# Shaping a nanobody against a DUF3717 protein

The target is a DUF3717 domain-containing protein from Burkholderiaceae.

Target sequence: MNTGTILSIDQLERAINIWRARQPSVEGDPILCREARVLAEPYALMILSRETQIDAAHLSDTQRAAFDGAFSR

Starting nanobody: EVQVVESGGGLVQPGGSLRLSCAASGFTSGYGDISIGWYRQAPGNQHERVAIIQDDGKTHYPDSVKGRFTISRDNAKNTGYLQMNSLKSEDTAVYYCAAIDIGDITGAYWGQGTQVTVSS

Predicted starting complex, target first:
């Protein structure tokens, strides 16, 4: 666990965009794949809260796996 | 096209109540995938967040309104609500709704605002 690690909104956006590029949507389908959607939740909360950073410890295990997976290929 | 429209503002006496509505339409993911935030701005101040409801129903409030304001939504009507009780003069502001589609993160969409005035 990377307790105390601070993630920026830009890092979340980049991770979302990496997943979007791997699994592009088609008309009629969900816009984002599952991994991007899991990351979109904390990203949307940050936008609505006007916060630019979060503690990685506040991400769920699923969200953290999706974030790490964006950068491991 | 995506549209966000606020309504329900008005003039109310201290201690009164108002319910604001936020109609969101044009999202490709449907309303159940939308997170909604309410904000307010009094003259000369920055925007203050007053309520957030996430797509899973989780809510967030600052201490200034906690216990007095309640955010909710009705997915069947594509509408979010802000119930404001025990209003004070310091609640006077233009109230803005913002919506973001969890299924298509391209940015938040904002309404034009609705005026709430709390005055005797």
């Amino acid at each position: 666990m990377n307790t105390g690690t601070i993630l920026s909104i830009d890092q979340l956006e980049r991770a979302i965009n990496i997943w979007r590029a791997r699994q592009p949507s088609v008309e009629g389908d969900p816009i984002l794949c599952r991994e991007a959607r899991v990351l979109a939740e904390p990203y949307a909360l940050m936008i609505l809260s006007r916060e630019t950073q979060i503690d990685a410890a506040h991400l769920s295990d699923t969200q953290r796996a999706a974030f790490d997976g964006a950068f491991s290929r | 096209e995506v549209q966000v429209v606020e309504s329900g503002g008005g003039l109310v006496q201290p201690g009164g109540s108002l319910r604001l509505s936020c109609a969101a339409s044009g999202f490709t993911s449907g309303y159940g995938d939308i997170s909604i935030g309410w904000y307010r701005q009094a003259p000369g101040n920055q925007h203050e967040r007053v309520a957030i409801i996430q797509d899973d129903g989780k809510t967030h409030y600052p201490d200034s309104v906690k216990g007095r304001f309640t955010i909710s939504r009705d997915n069947a009507k594509n509408t979010g609500y802000l119930q404001m009780n025990s209003l004070k003069s310091e609640d006077t502001a233009v109230y803005y709704c913002a919506a973001i589609d969890i299924g298509d993160i391209t940015g938040a969409y904002w309404g034009q605002g609705t005026q709430v005035t709390v005055s005797s």

However plausible they seem, the structures and binding effects described here are computed predictions, not measurements.

## The CDR loops and the target's helical face

The first design makes the swaps I52Y in CDR2 and I100V in CDR3 (numbered sequentially along the chain), and is predicted to impair binding. Originally, the binder's Ile52 rests on target Leu45, Leu48 and Ser49, and its Ile100 on target Ala44, Ile47 and Leu48. The variant cannot be placed reliably. Enlarging one side chain while shortening the other may spoil the fit to this hydrophobic patch.

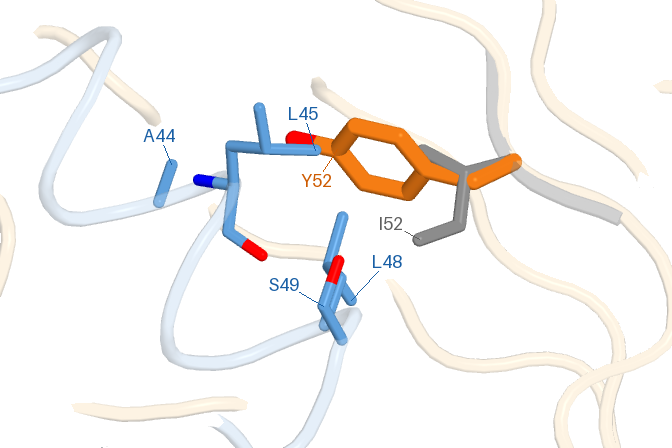
I52Y overlaid on the earlier pose, with the old side chain gray, the new one orange, and target Ala44, Leu45, Leu48 and Ser49 blue. In every panel, a dashed line is a polar contact in that particular model; the text goes by what most predictions agree on, which may be fewer bonds.

Applied to the starting design, S35G, G103E and I105R are predicted to diminish binding. Beforehand, binder Ser35 grazes target Leu48, Gly103 shares a backbone hydrogen bond with target Leu32, and Ile105 lies against target Ala40 and Tyr43. No dependable pose emerges, perhaps because two charged side chains suit this part of CDR3 poorly.

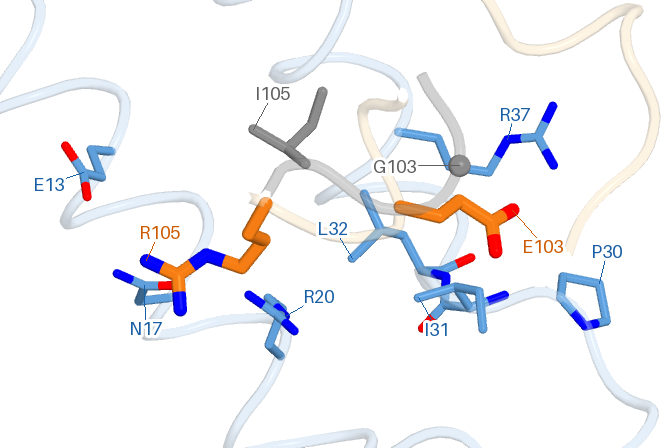
I105R and G103E overlaid on the earlier pose, near target Glu13, Arg20 and Leu32.

D55F and D56T, again made in the starting design, are predicted to boost binding. Both CDR2 aspartates sat close to the negative charge of target Glu41. Now Phe55 lies against target Arg37, Ala40 and Glu41, while Thr56 hydrogen-bonds to that glutamate. Trading repulsion for packing and a polar partner probably outweighs the lost hydrogen bond between binder His47 and target Arg50. This becomes the best design so far.

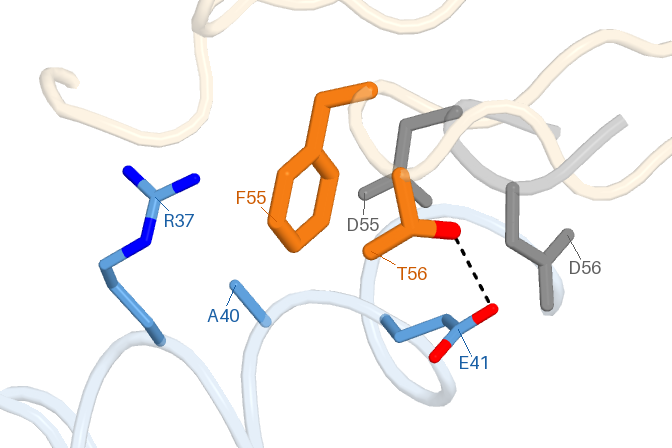
D55F and D56T beside target Arg37, Ala40 and Glu41.

In CDR1, G30A with S35L is predicted to impair binding severely. Binder Gly30 has no lasting contact, and Ser35 only brushes target Ala44 and Leu48. The variant's placement is uncertain, but the space above the small serine may be too tight for leucine.

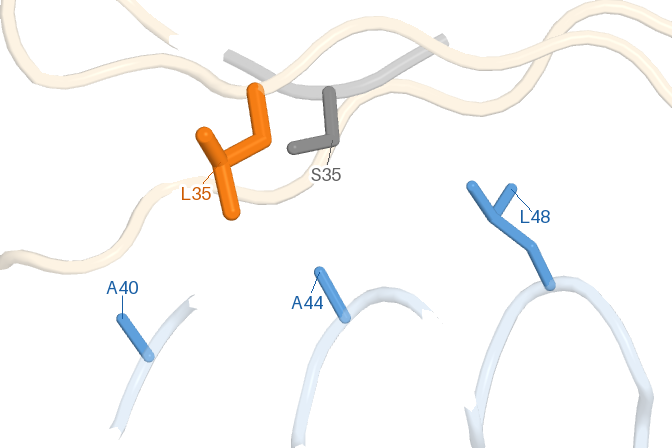
S35L near target Ala40, Ala44 and Leu48.

The next design pairs G37D in CDR1 with H60F in CDR2 and is predicted to diminish binding sharply. Binder Gly37 lay at the edge of target Leu48, and His60 against target Leu45. Without a trustworthy new pose the cause is open, though burying a carboxylate beside leucine seems costlier than exchanging one ring for another.

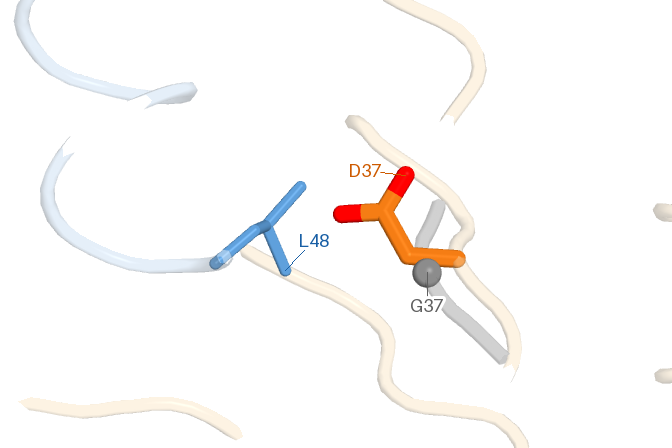
G37D overlaid on the earlier pose, beside target Leu48.

## Around target Ala40 and Ala44

Two conservative swaps, I52L and I102L, are predicted to impair binding. Leu52 touches target Ala44 and Leu45 as well as Leu48, and Leu102 in CDR3 reaches target Leu32 as well as Ala40. However, binder Tyr39 and Gln54 lose their hydrogen bonds to the target backbone at Leu48 and Glu41. Altered branching may shift the binder enough to cost more than the added packing returns.

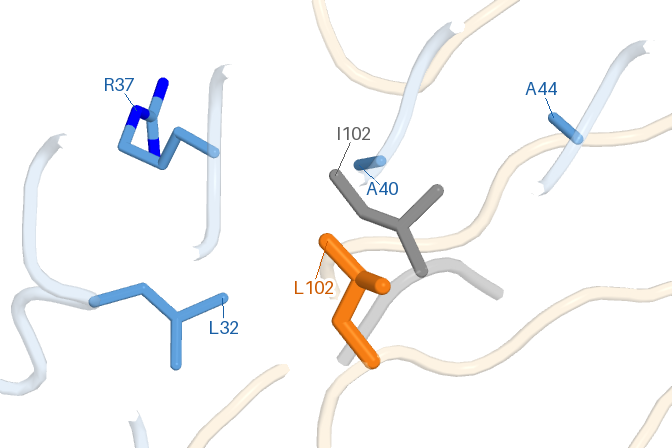
I102L among target Leu32, Arg37, Ala40 and Ala44.

Combining D33G with I102M is predicted to diminish binding. Met102 keeps the contact with target Ala40 and adds Ala44, but glycine removes the CDR1 salt bridge to target Arg37. Binder Thr56 also lets go of target Glu41. Here too, extra nonpolar contact seems a poor exchange for paired polar groups.

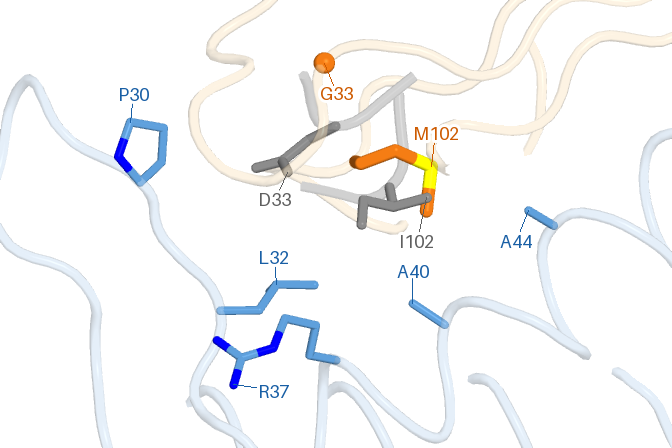
I102M and D33G with target Leu32, Arg37, Ala40 and Ala44.

Q54H together with I102L is predicted to impair binding greatly. In the best design so far, Gln54 in CDR2 hydrogen-bonds to the backbone of target Glu41, and Ile102 sits on target Ala40. The variant yields no reliable complex. A rigid, polar histidine ring may fit badly here, although its effect cannot be separated from that of the leucine.

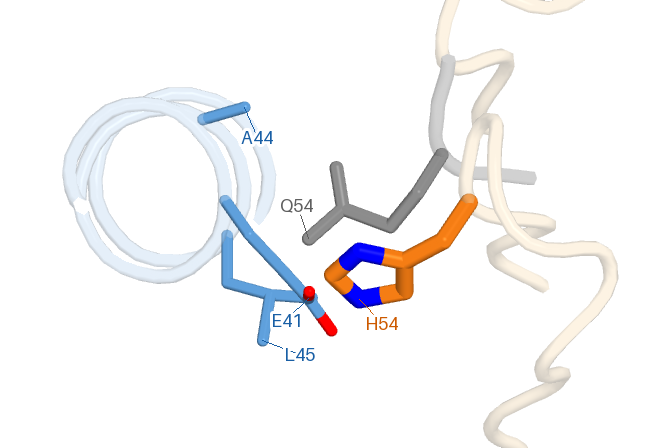
Q54H near target Glu41, Ala44 and Leu45.

A design carrying H60Y and I100H is predicted to improve binding. Tyr60 meets target Leu45 as histidine did, and His100 covers the same target residues as isoleucine: Tyr43, Ala44, Ile47 and Leu48. The unchanged contacts do not explain the gain or show which swap supplies it. Both are carried forward.

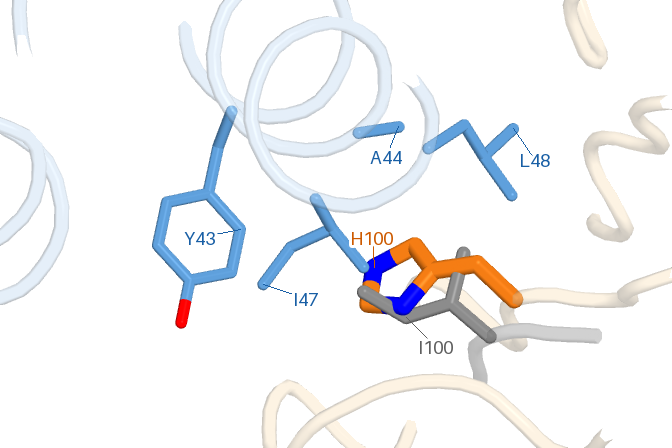
I100H against target Tyr43, Ala44, Ile47 and Leu48.

On this new background, S35N and Y60D are predicted to diminish binding markedly. Binder Ser35 was just within reach of target Ala44 and Leu48, while Tyr60 covered target Leu45. No convincing pose is found. Aspartate is probably a poor partner for that leucine, and asparagine may not fit where serine does.

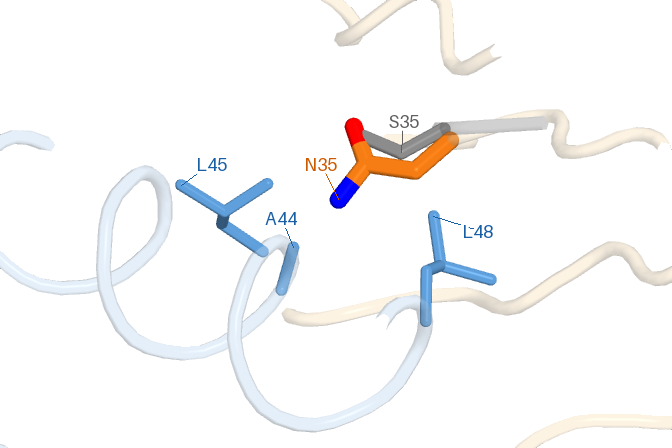
S35N overlaid on the earlier pose, near target Ala44, Leu45 and Leu48.

## CDR2 and CDR3 around target Glu41 and Tyr43

Introducing Q54L and I105L is predicted to boost binding. Binder position 54 gives up its hydrogen bond to the backbone of target Glu41 and settles on target Ala44 and Leu45, a natural match for leucine. Leu105 retains the contacts with target Glu13 and Tyr43 and adds Ile16. In the framework, His47 gains a hydrogen bond to target Arg50, and Arg49 one to the backbone of target Ser49. A hydrogen bond thus appears expendable when enough replaces it. Both leucines join the best design so far.

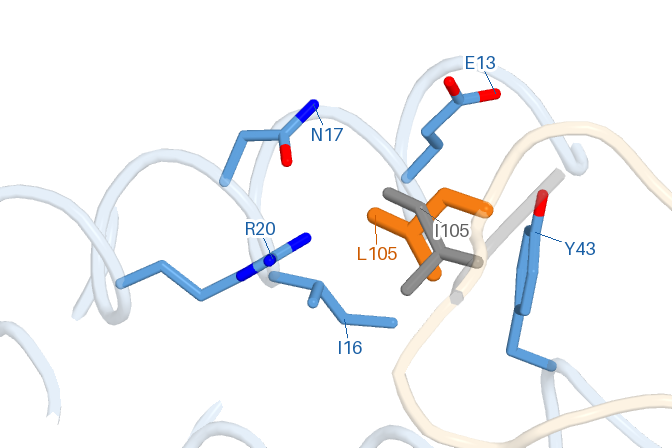
I105L among target Glu13, Ile16, Arg20 and Tyr43.

The aromatic swaps T56Y and G107F are predicted to impair binding strongly. Tyr56 still hydrogen-bonds to target Glu41, and Phe107 in CDR3 merely skims target Ile47, as glycine did. The losses lie elsewhere: binder Asp33 and Ile102 part from target Arg37, breaking the salt bridge, and Phe55 leaves target Glu41. The added bulk may push neighboring residues out of position.

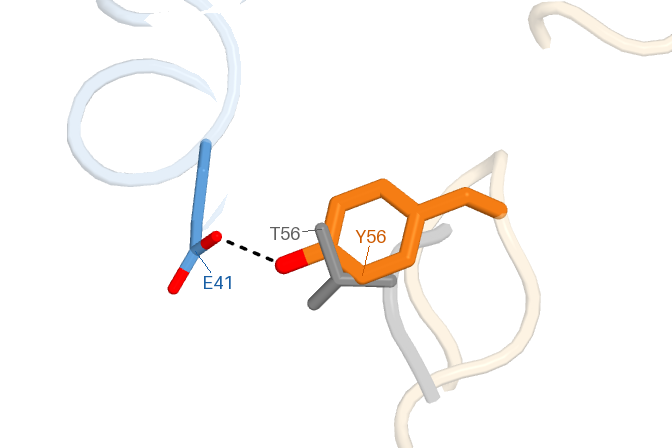
T56Y beside target Glu41.

Three CDR3 swaps, D104E, T106G and A108P, are together predicted to improve binding. Neither Asp104 nor Thr106 had a stable contact. Now Glu104 lightly touches target Tyr43, and the backbone of Gly106 hydrogen-bonds to it, taking over from binder Leu105, which also leaves target Glu13. Pro108 presses on target Ile47 and Leu48, which alanine scarcely reached. Glycine's freedom and proline's rigidity may help the loop follow the surface. All three swaps are kept.

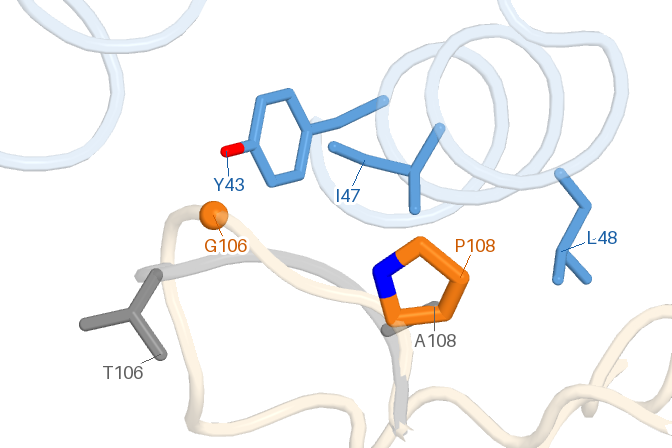
A108P and T106G with target Tyr43, Ile47 and Leu48.

With Y60I and L105N, binding is predicted to stay about the same. Ile60 preserves the contact with target Leu45, though binder Ile52 loses its own. Asn105 exchanges target Ile16 and Tyr43 for Glu13. Both positions may be fairly tolerant, or the two effects may cancel. The best design so far stands.

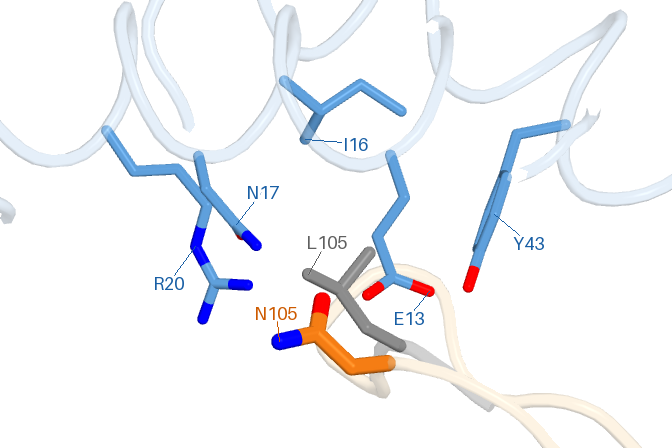
L105N near target Glu13, Ile16, Arg20 and Tyr43.

The pairing of F55M and E104L is predicted to diminish binding. Met55 holds on to target Ala40 and Glu41 but misses Ala44, which phenylalanine reached. Leu104, like the glutamate before it, hardly meets target Tyr43. Although binder Leu105 regains target Glu13, a flexible methionine probably covers the helix less well than a broad ring.

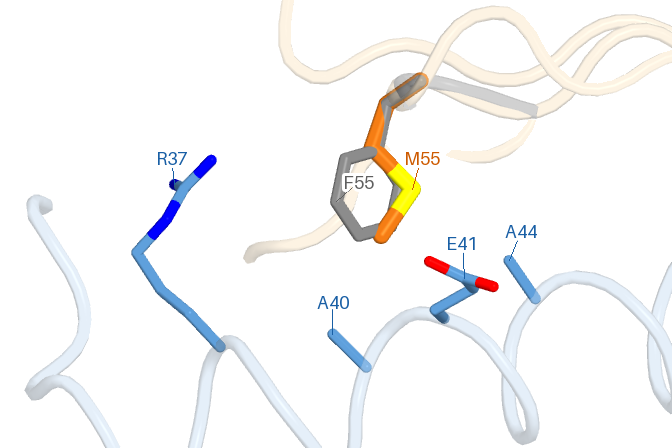
F55M against target Arg37, Ala40, Glu41 and Ala44.

G37V and G106I are predicted to leave binding essentially unchanged. Binder Val37 makes fuller contact with target Leu48 than glycine did, and Glu104 gains a salt bridge to target Arg20. In return, position 106 loses its hydrogen bond to target Tyr43, and Pro108 slips off target Leu48. Gains and losses appear to balance, and neither swap is adopted.

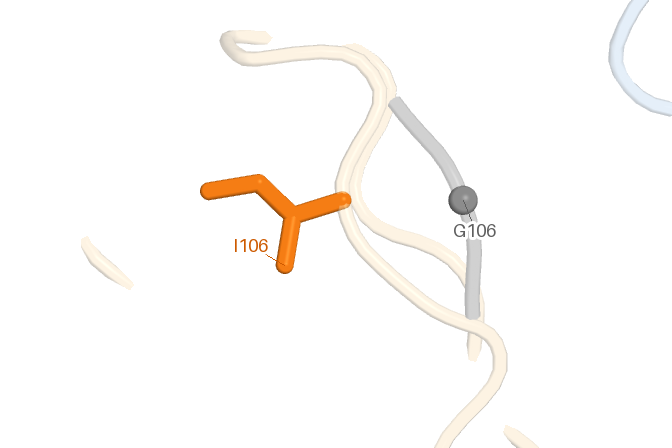
G106I with the old binder overlaid on the new pose and no target residue close enough to draw.

## The whole interface

The best design overall carries Q54L, D55F, D56T, H60Y, I100H, D104E, I105L, T106G and A108P. It is predicted to bind far better than the starting nanobody, and its interface is modelled with confidence.

Final nanobody: EVQVVESGGGLVQPGGSLRLSCAASGFTSGYGDISIGWYRQAPGNQHERVAIILFTGKTYYPDSVKGRFTISRDNAKNTGYLQMNSLKSEDTAVYYCAAHDIGELGGPYWGQGTQVTVSS

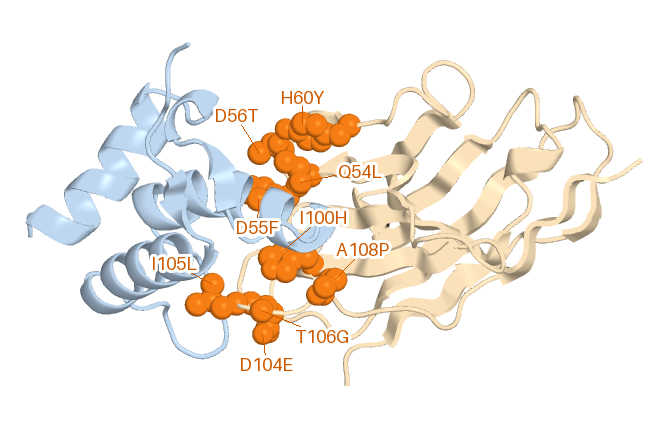
The final complex, with the target pale blue, the binder pale orange and side chains that differ from the start as orange spheres.

The predictions favor a binder that closely covers the target's largely nonpolar helical face from Ala40 to Leu48. The binder does this with aliphatic side chains at 52, 54 and 102, an aromatic ring at 55, histidine at 100, proline at 108, and tyrosine or possibly isoleucine at 60. Its Leu105 extends the coverage to target Ile16, though that position seems less demanding.

Around this core, the predictions favor matched polar partners: Asp33 for target Arg37, a small neutral hydroxyl side chain at 56 for target Glu41, and CDR3 backbone at Gly103 and Gly106 for target Arg20 and Tyr43. Framework Tyr39 and Arg49 add hydrogen bonds to the target backbone.

Because the swaps come in groups, lessons about single positions remain inferences. Within that limit, the predictions argue against acidic side chains facing target Glu41, Leu45 or Leu48, against large aromatics at binder positions 52, 56 and 107, and against replacing the binder's Ser35 or Ile102.